User: The target is a DUF1330 domain-containing protein from Alteromonadales: MIQIIALLYAGINGVEGLRAFESQVIPILREYNGTLISASYNANEPAGEPDEIHVIQFPSVESFEAYKNDDRIVNLSALKAKMIRKMDIYITTAFLQY

The starting nanobody, numbered sequentially like the target, is: DVQLQASGGGSVQAGGSLRLSCVASQNISSFVGVGWYRQVPGSQRERVALILGSDIIYAGSVEGRFTISRDNAKNSIYLQMNNLKPEDSAVYYCRASSFDAYWGQGTQVTVSS

A model of the two together, with the target as the first chain:
Amino acid sequence: MIQIIALLYAGINGVEGLRAFESQVIPILREYNGTLISASYNANEPAGEPDEIHVIQFPSVESFEAYKNDDRIVNLSALKAKMIRKMDIYITTAFLQY
Amino acid sequence: DVQLQASGGGSVQAGGSLRLSCVASQNISSFVGVGWYRQVPGSQRERVALILGSDIIYAGSVEGRFTISRDNAKNSIYLQMNNLKPEDSAVYYCRASSFDAYWGQGTQVTVSS
Repeated sequence: MIQIIALLYAGINGVEGLRAFESQVIPILREYNGTLISASYNANEPAGEPDEIHVIQFPSVESFEAYKNDDRIVNLSALKAKMIRKMDIYITTAFLQY
Repeated sequence: DVQLQASGGGSVQAGGSLRLSCVASQNISSFVGVGWYRQVPGSQRERVALILGSDIIYAGSVEGRFTISRDNAKNSIYLQMNNLKPEDSAVYYCRASSFDAYWGQGTQVTVSS
């Protein structure tokens, strides 16, 4: 079980393009047993911060790699580069309870 | 190739109201975002109101005075502008977007003191 924290920075069409792109890829993510745990944003739109923050869970790193290598995902590379200016990814493999 | 036609601008005294309309040549329900922007000469276009999925976002300067709405059956986007101020004078543009973005031609709003 891994969690992925993704910081998403919108590209050419702003948050509209970002959300349109994410709507294409999230159904494919689910086919690899990925789960979108949360998708959130700061409605005040502070400068320099991500436009959306996603928390995603996969059964394993291998499942995540298989998702990334899916032909549909690979074929979306050019669209992704336009719709998402920057995506910072953090993979977590150990979980705490407080 | 989506065409947007904005209308409803005009001159009004401060405190007055105007209703802007934007008619799309195609179904607007397929767009992720539909909204209104405005621009004064020499400035960048600023977002005034945006319907973004289930969310509605207003610029702080218009919140409480302007209301965005849409009618998917008429392929139309509206901006009800109440309690208008001289600072609201601008060319108003409608926009519809997802992977591509489309702009209306603009309609002038002039608010006099």

Model: All structures and binding effects here are computed, and however plausible, none is measured.

User: What do L52H, S98A, F99R and A101F do together in the nanobody?

Model: They are expected to reduce affinity sharply. Originally, L52 in CDR2 rests against the target's V15, E16 and R19, while F99 in CDR3 nestles among its A20, F21, Q24, L79 and M83. The variant cannot be placed reliably. Charge in that largely hydrophobic patch may be costly, but no substitution is isolated.

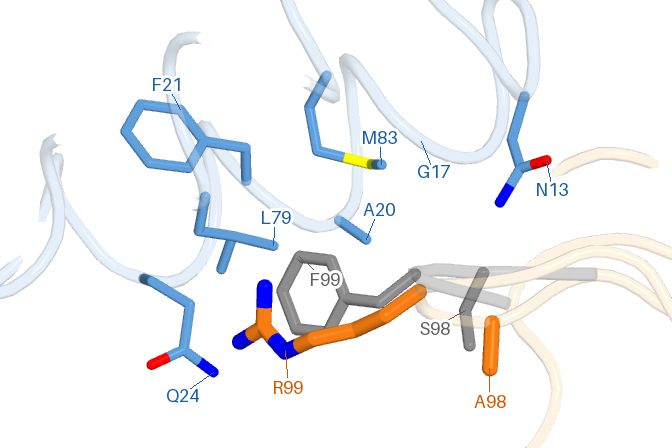
F99R and S98A overlaid on the starting pose near target N13, F21 and M83, with old side chains gray, new ones orange and target residues blue. These views use one predicted model apiece and draw its polar contacts as dashes; a bond that most other predictions lack is treated as absent in the text.

User: What about S98H alone?

Model: This variant is far less likely to bind, by the model. The backbone of S98 hydrogen-bonds to the target's N13, and with histidine no dependable pose emerges. Perhaps the ring is too bulky here.

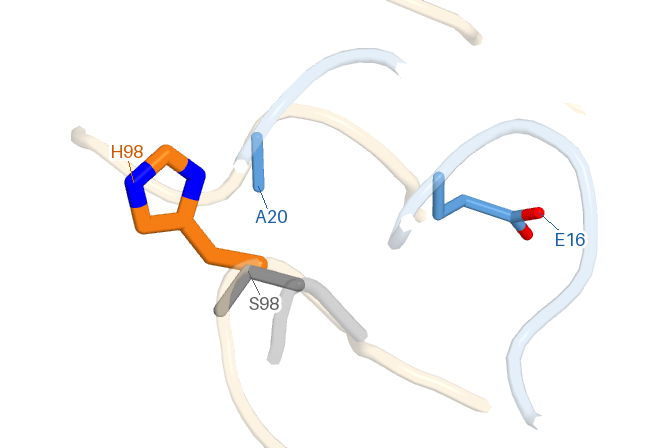
S98H overlaid on the starting pose beside target E16 and A20.

User: And S98D?

Model: Predicted affinity is essentially unchanged, so the starting design stays the lead. D98 loses the backbone hydrogen bond and only grazes the target's N13, E16, G17 and A20, suggesting that this bond is dispensable.

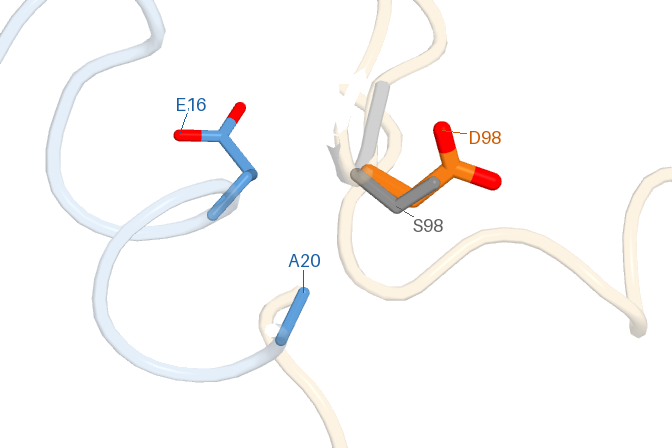
S98D beside target E16 and A20.

User: How does G33V with L52N, D55Q and D100N fare?

Model: A large drop in affinity is expected. In the lead, D55 in CDR2 forms a salt bridge with the target's R19 and a hydrogen bond with its Y41, while the binder's G33 and D100 make only glancing contact. Losing that charge and the hydrophobic L52 could both matter, but the variant's position is too uncertain to tell.

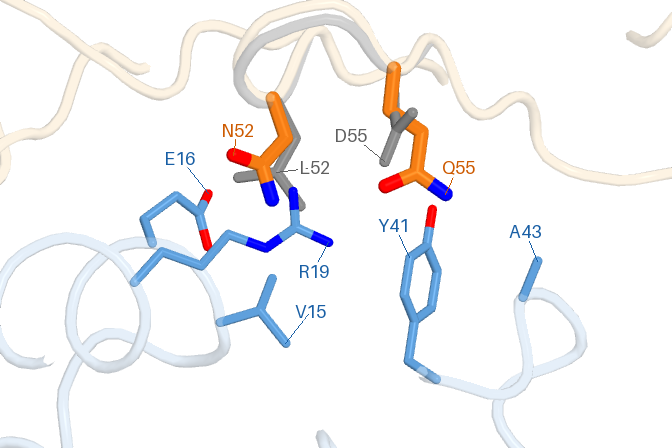
L52N and D55Q overlaid on the starting pose near target V15, E16, R19 and Y41.

User: What happens with L50V, L52V, S97D and F99L?

Model: By the model, binding becomes much less likely. Three hydrophobic side chains shrink, including L50, which leans on the target's E16. Aspartate also replaces S97, a hydrogen-bond partner of that glutamate. Looser packing and charge repulsion are plausible causes, with no trustworthy pose to check.

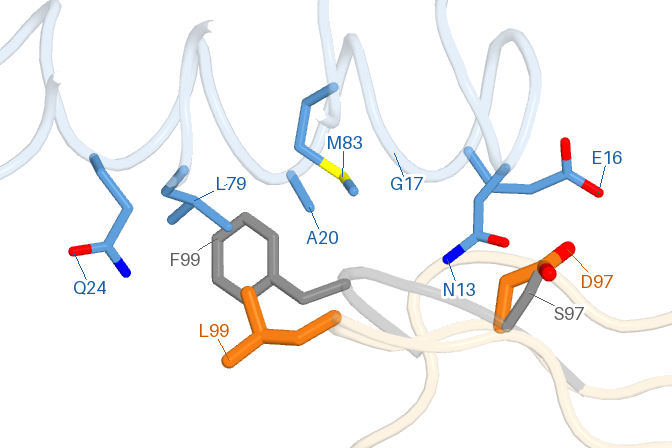
F99L and S97D overlaid on the starting pose near target E16, A20 and M83.

User: And D55Y, S98T, F99Q and A101P?

Model: These are expected to reduce affinity greatly. The binder gives up the charge that pairs with the target's R19 and the ring that meets its F21, while proline may constrain CDR3. No convincing complex is predicted, and the effects cannot be separated.

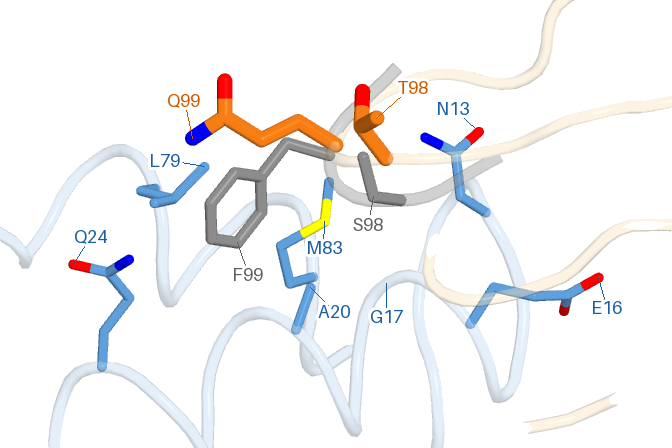
F99Q and S98T overlaid on the starting pose near target N13, A20 and Q24.

User: What does S97A do?

Model: It is expected to enhance affinity, and this variant becomes the current lead. A97 still sits against the target's E16 but lacks serine's hydrogen bond to it. The binder's D55 and I57 now press against the target's Y41, while S98 loses its backbone bond to the target's N13. The hydroxyl may have been unnecessary, since the binder's R95 already pairs with that glutamate, and removing it may let the loops settle better.

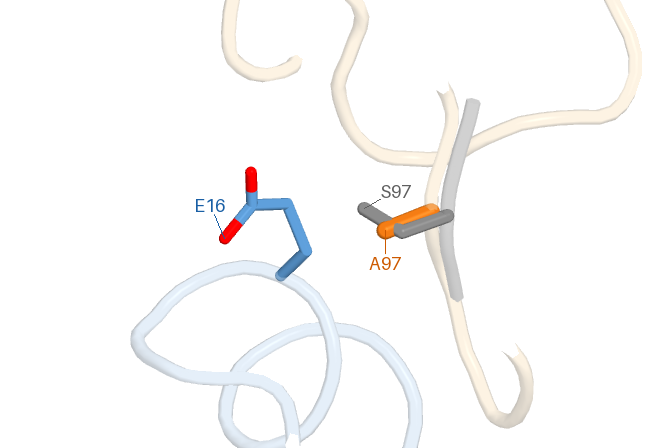
S97A beside target E16.

User: What if D55Y alone is added to that lead?

Model: The variant is much less likely to bind, by the model. D55 pairs with the target's R19 and contacts its Y41, whereas Y55 yields no reliable pose. Tyrosine is neutral and larger, so the lost salt bridge, crowding or both could be responsible.

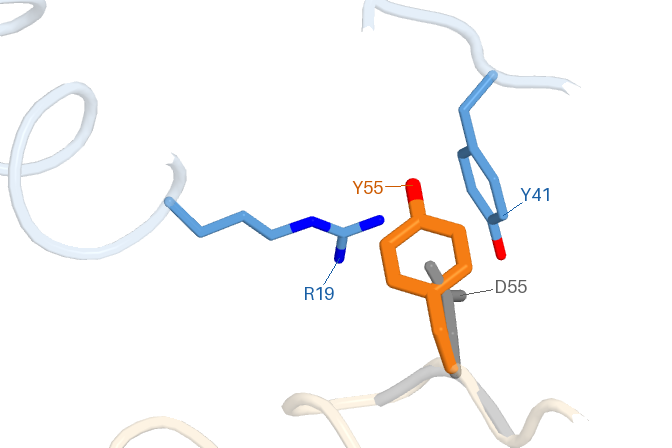
D55Y overlaid on the lead's pose near target R19 and Y41.

User: And R95Y?

Model: Expected affinity falls steeply. R95 in CDR3 forms a salt bridge with the target's E16 and a hydrogen bond to the backbone of its N13. The variant finds no clear placement, plausibly because tyrosine cannot balance a glutamate that the binder surrounds.

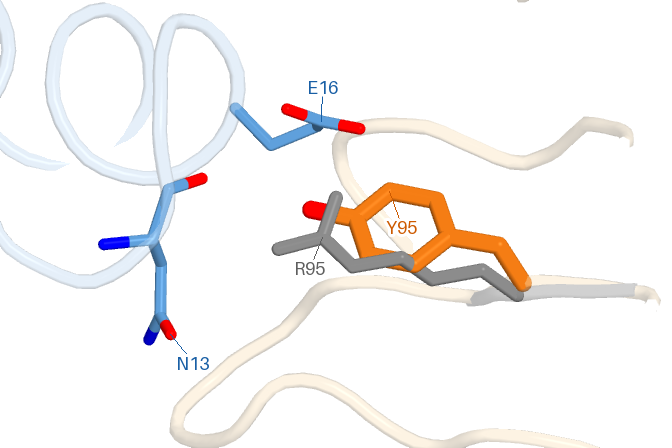
R95Y overlaid on the lead's pose near target N13 and E16.

User: How about G33S, L52I, I57V and F99V?

Model: The model makes this combination far less likely to bind. V57 offers less surface to the target's Y41, and V99 is probably too short to fill the patch around its F21 and L79. The pose is unreliable, and any of the four could contribute.

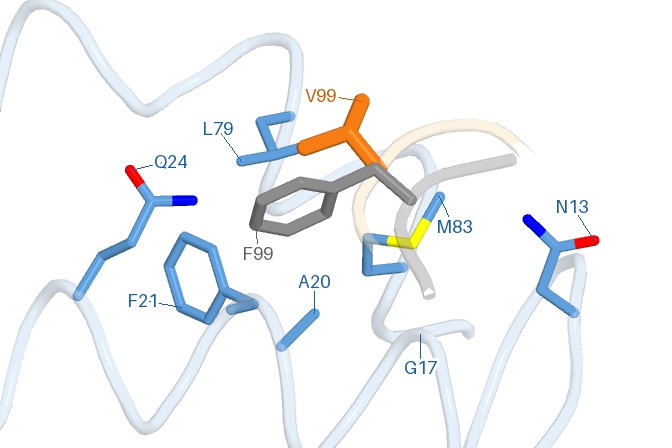
F99V near target A20, F21, L79 and M83.

User: What does V32Y do?

Model: The variant is about as likely to bind, by the model, and the current lead stays. In CDR1, V32 touches the target's E16 and A20, whereas Y32 lies along its R19, A20 and S23. In the framework, Y37 gains a hydrogen bond to the target's E16, and R47 settles against its V15 and E45. However, L52 leaves the target's V15 and D55 leaves its Y41, so gains and losses seem to cancel.

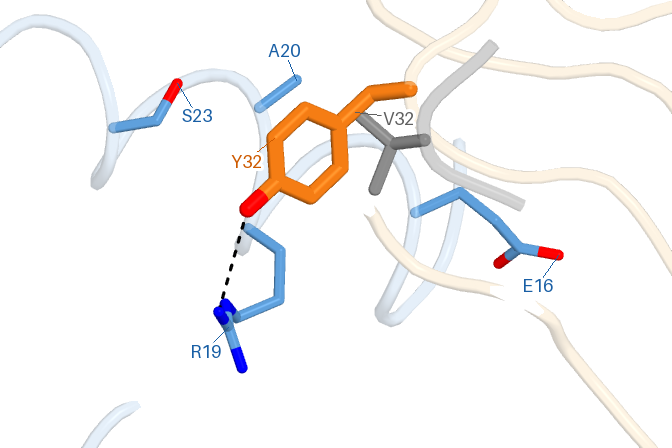
V32Y near target E16, R19, A20 and S23.

User: And V32L, L52A, R95H and F99L?

Model: They are expected to reduce affinity substantially. A52 offers little to the target's V15, H95 is a short, mostly neutral partner for its E16, and L99 lacks the aromatic ring. With no credible pose, their shares of the loss remain unknown.

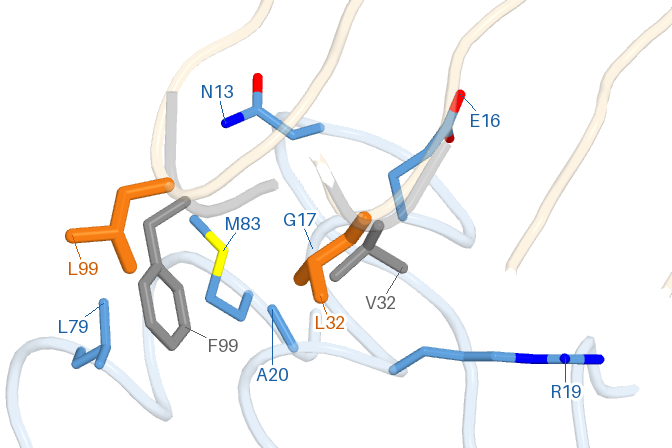
F99L and V32L overlaid on the lead's pose near target R19, A20 and L79.

User: What about V32Y, L52I, S98D and F99Y?

Model: This variant is more likely to bind, by the model, and becomes the current lead with all four added to S97A. Y99 keeps phenylalanine's contacts with the target's A20, F21, L79 and M83, and adds hydrogen bonds to its Q24 and the backbone of its A20. I52 preserves leucine's contacts, Y32 again lies along the target's helix, and D98 restores the backbone bond to its N13. The binder's Y37 bonds to the target's E16, while D55 loses the target's Y41.

V32Y and S98D each changed little in earlier variants, so F99Y is an appealing explanation, but L52I or the combination could be responsible.

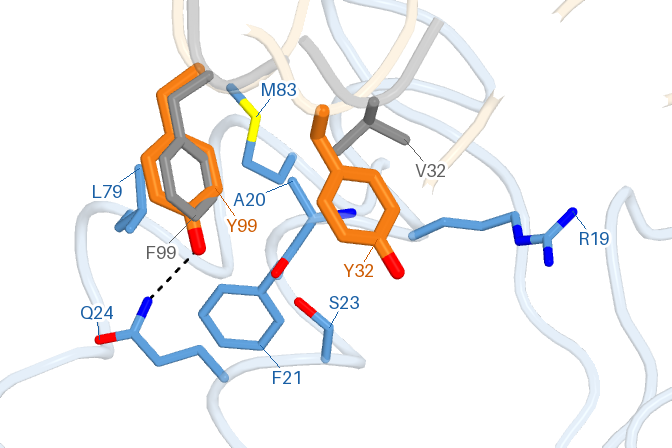
F99Y and V32Y near target R19, A20, F21, S23 and Q24.

User: What does A97Y do from there?

Model: It is expected to reduce affinity severely. A97 lies directly against the target's E16, and with tyrosine the complex is no longer well defined. Together with alanine's advantage over serine, this suggests a tight space suited to a small nonpolar side chain.

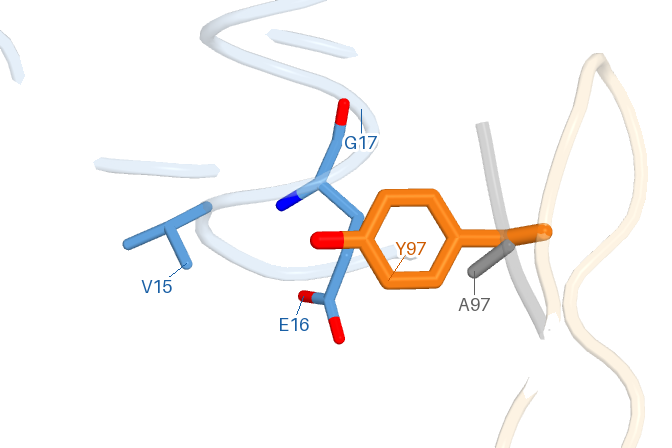
A97Y overlaid on the lead's pose near target V15, E16 and G17.

User: And Y32H, R95L, A97Y and A101E?

Model: Binding is far less likely, by the model. A97Y does comparable damage alone, and R95L also removes the salt bridge to the target's E16. No firm pose results, so little can be inferred about the binder's H32 or E101.

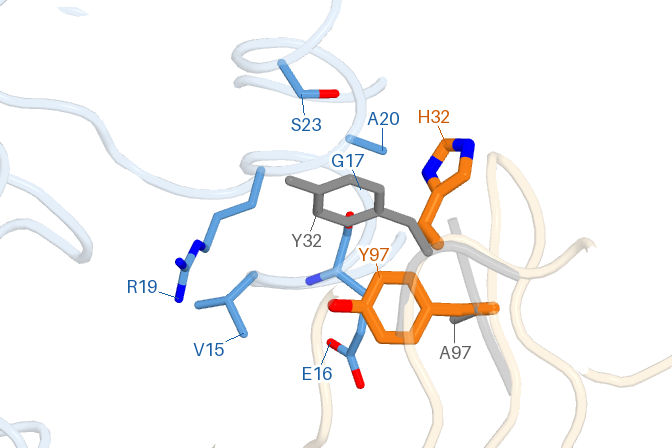
Y32H and A97Y overlaid on the lead's pose near target E16, R19, A20 and S23.

User: What about I52Y, D55Y, R95S and D100S?

Model: Again, a large loss of affinity is expected. The binder forfeits its salt bridges to the target's R19 and E16, and Y52 may crowd the helix carrying them. The variant has no dependable placement, and D55Y alone was already enough for a large predicted loss.

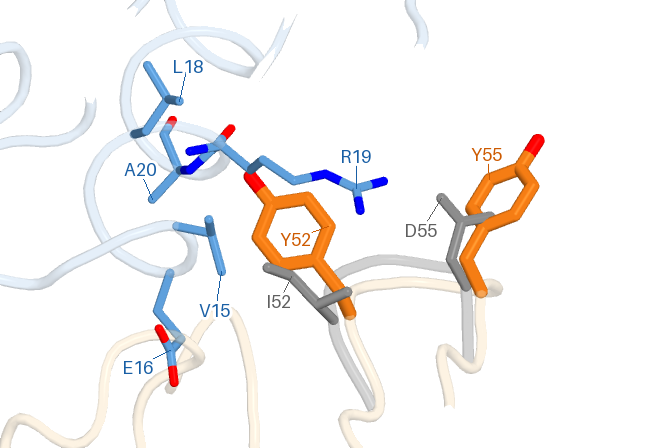
I52Y and D55Y overlaid on the lead's pose near target V15, E16 and R19.

User: Which design comes out best?

Model: The one carrying V32Y, L52I, S97A, S98D and F99Y. By the model it is far more likely to bind than the start, though its interface is predicted with only moderate confidence.

Its sequence is: DVQLQASGGGSVQAGGSLRLSCVASQNISSFYGVGWYRQVPGSQRERVALIIGSDIIYAGSVEGRFTISRDNAKNSIYLQMNNLKPEDSAVYYCRAADYDAYWGQGTQVTVSS

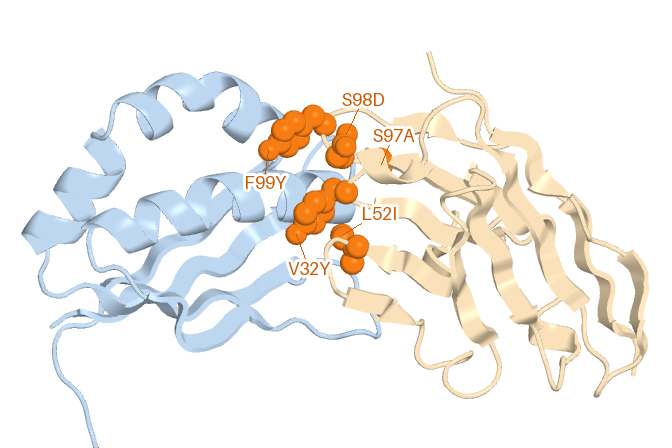
The final complex, with the target pale blue, the binder pale orange and side chains that differ from the start as orange spheres.

User: What does this target want from a binder?

Model: The predictions favor complementing the charges on the helix from target V15 to Q24. Binder R95 pairs with the target's E16, supported by a hydrogen bond from Y37, and D55 pairs with the target's R19. Framework R47 also pairs with the target's E45, though it was never varied.

Around those pairs, they favor alanine at binder position 97, aliphatic side chains at 50 and 52, and an aromatic ring at 99 for the target's A20, F21, L79 and M83, with tyrosine also bonding to its Q24. The evidence for 50, 52 and 99 comes only from combined substitutions. Binder position 32 accepts valine or tyrosine, and 98 accepts serine or aspartate.

The clearest things to avoid are bulky rings at binder positions 97 and 98, and trading away the charges at 55 and 95.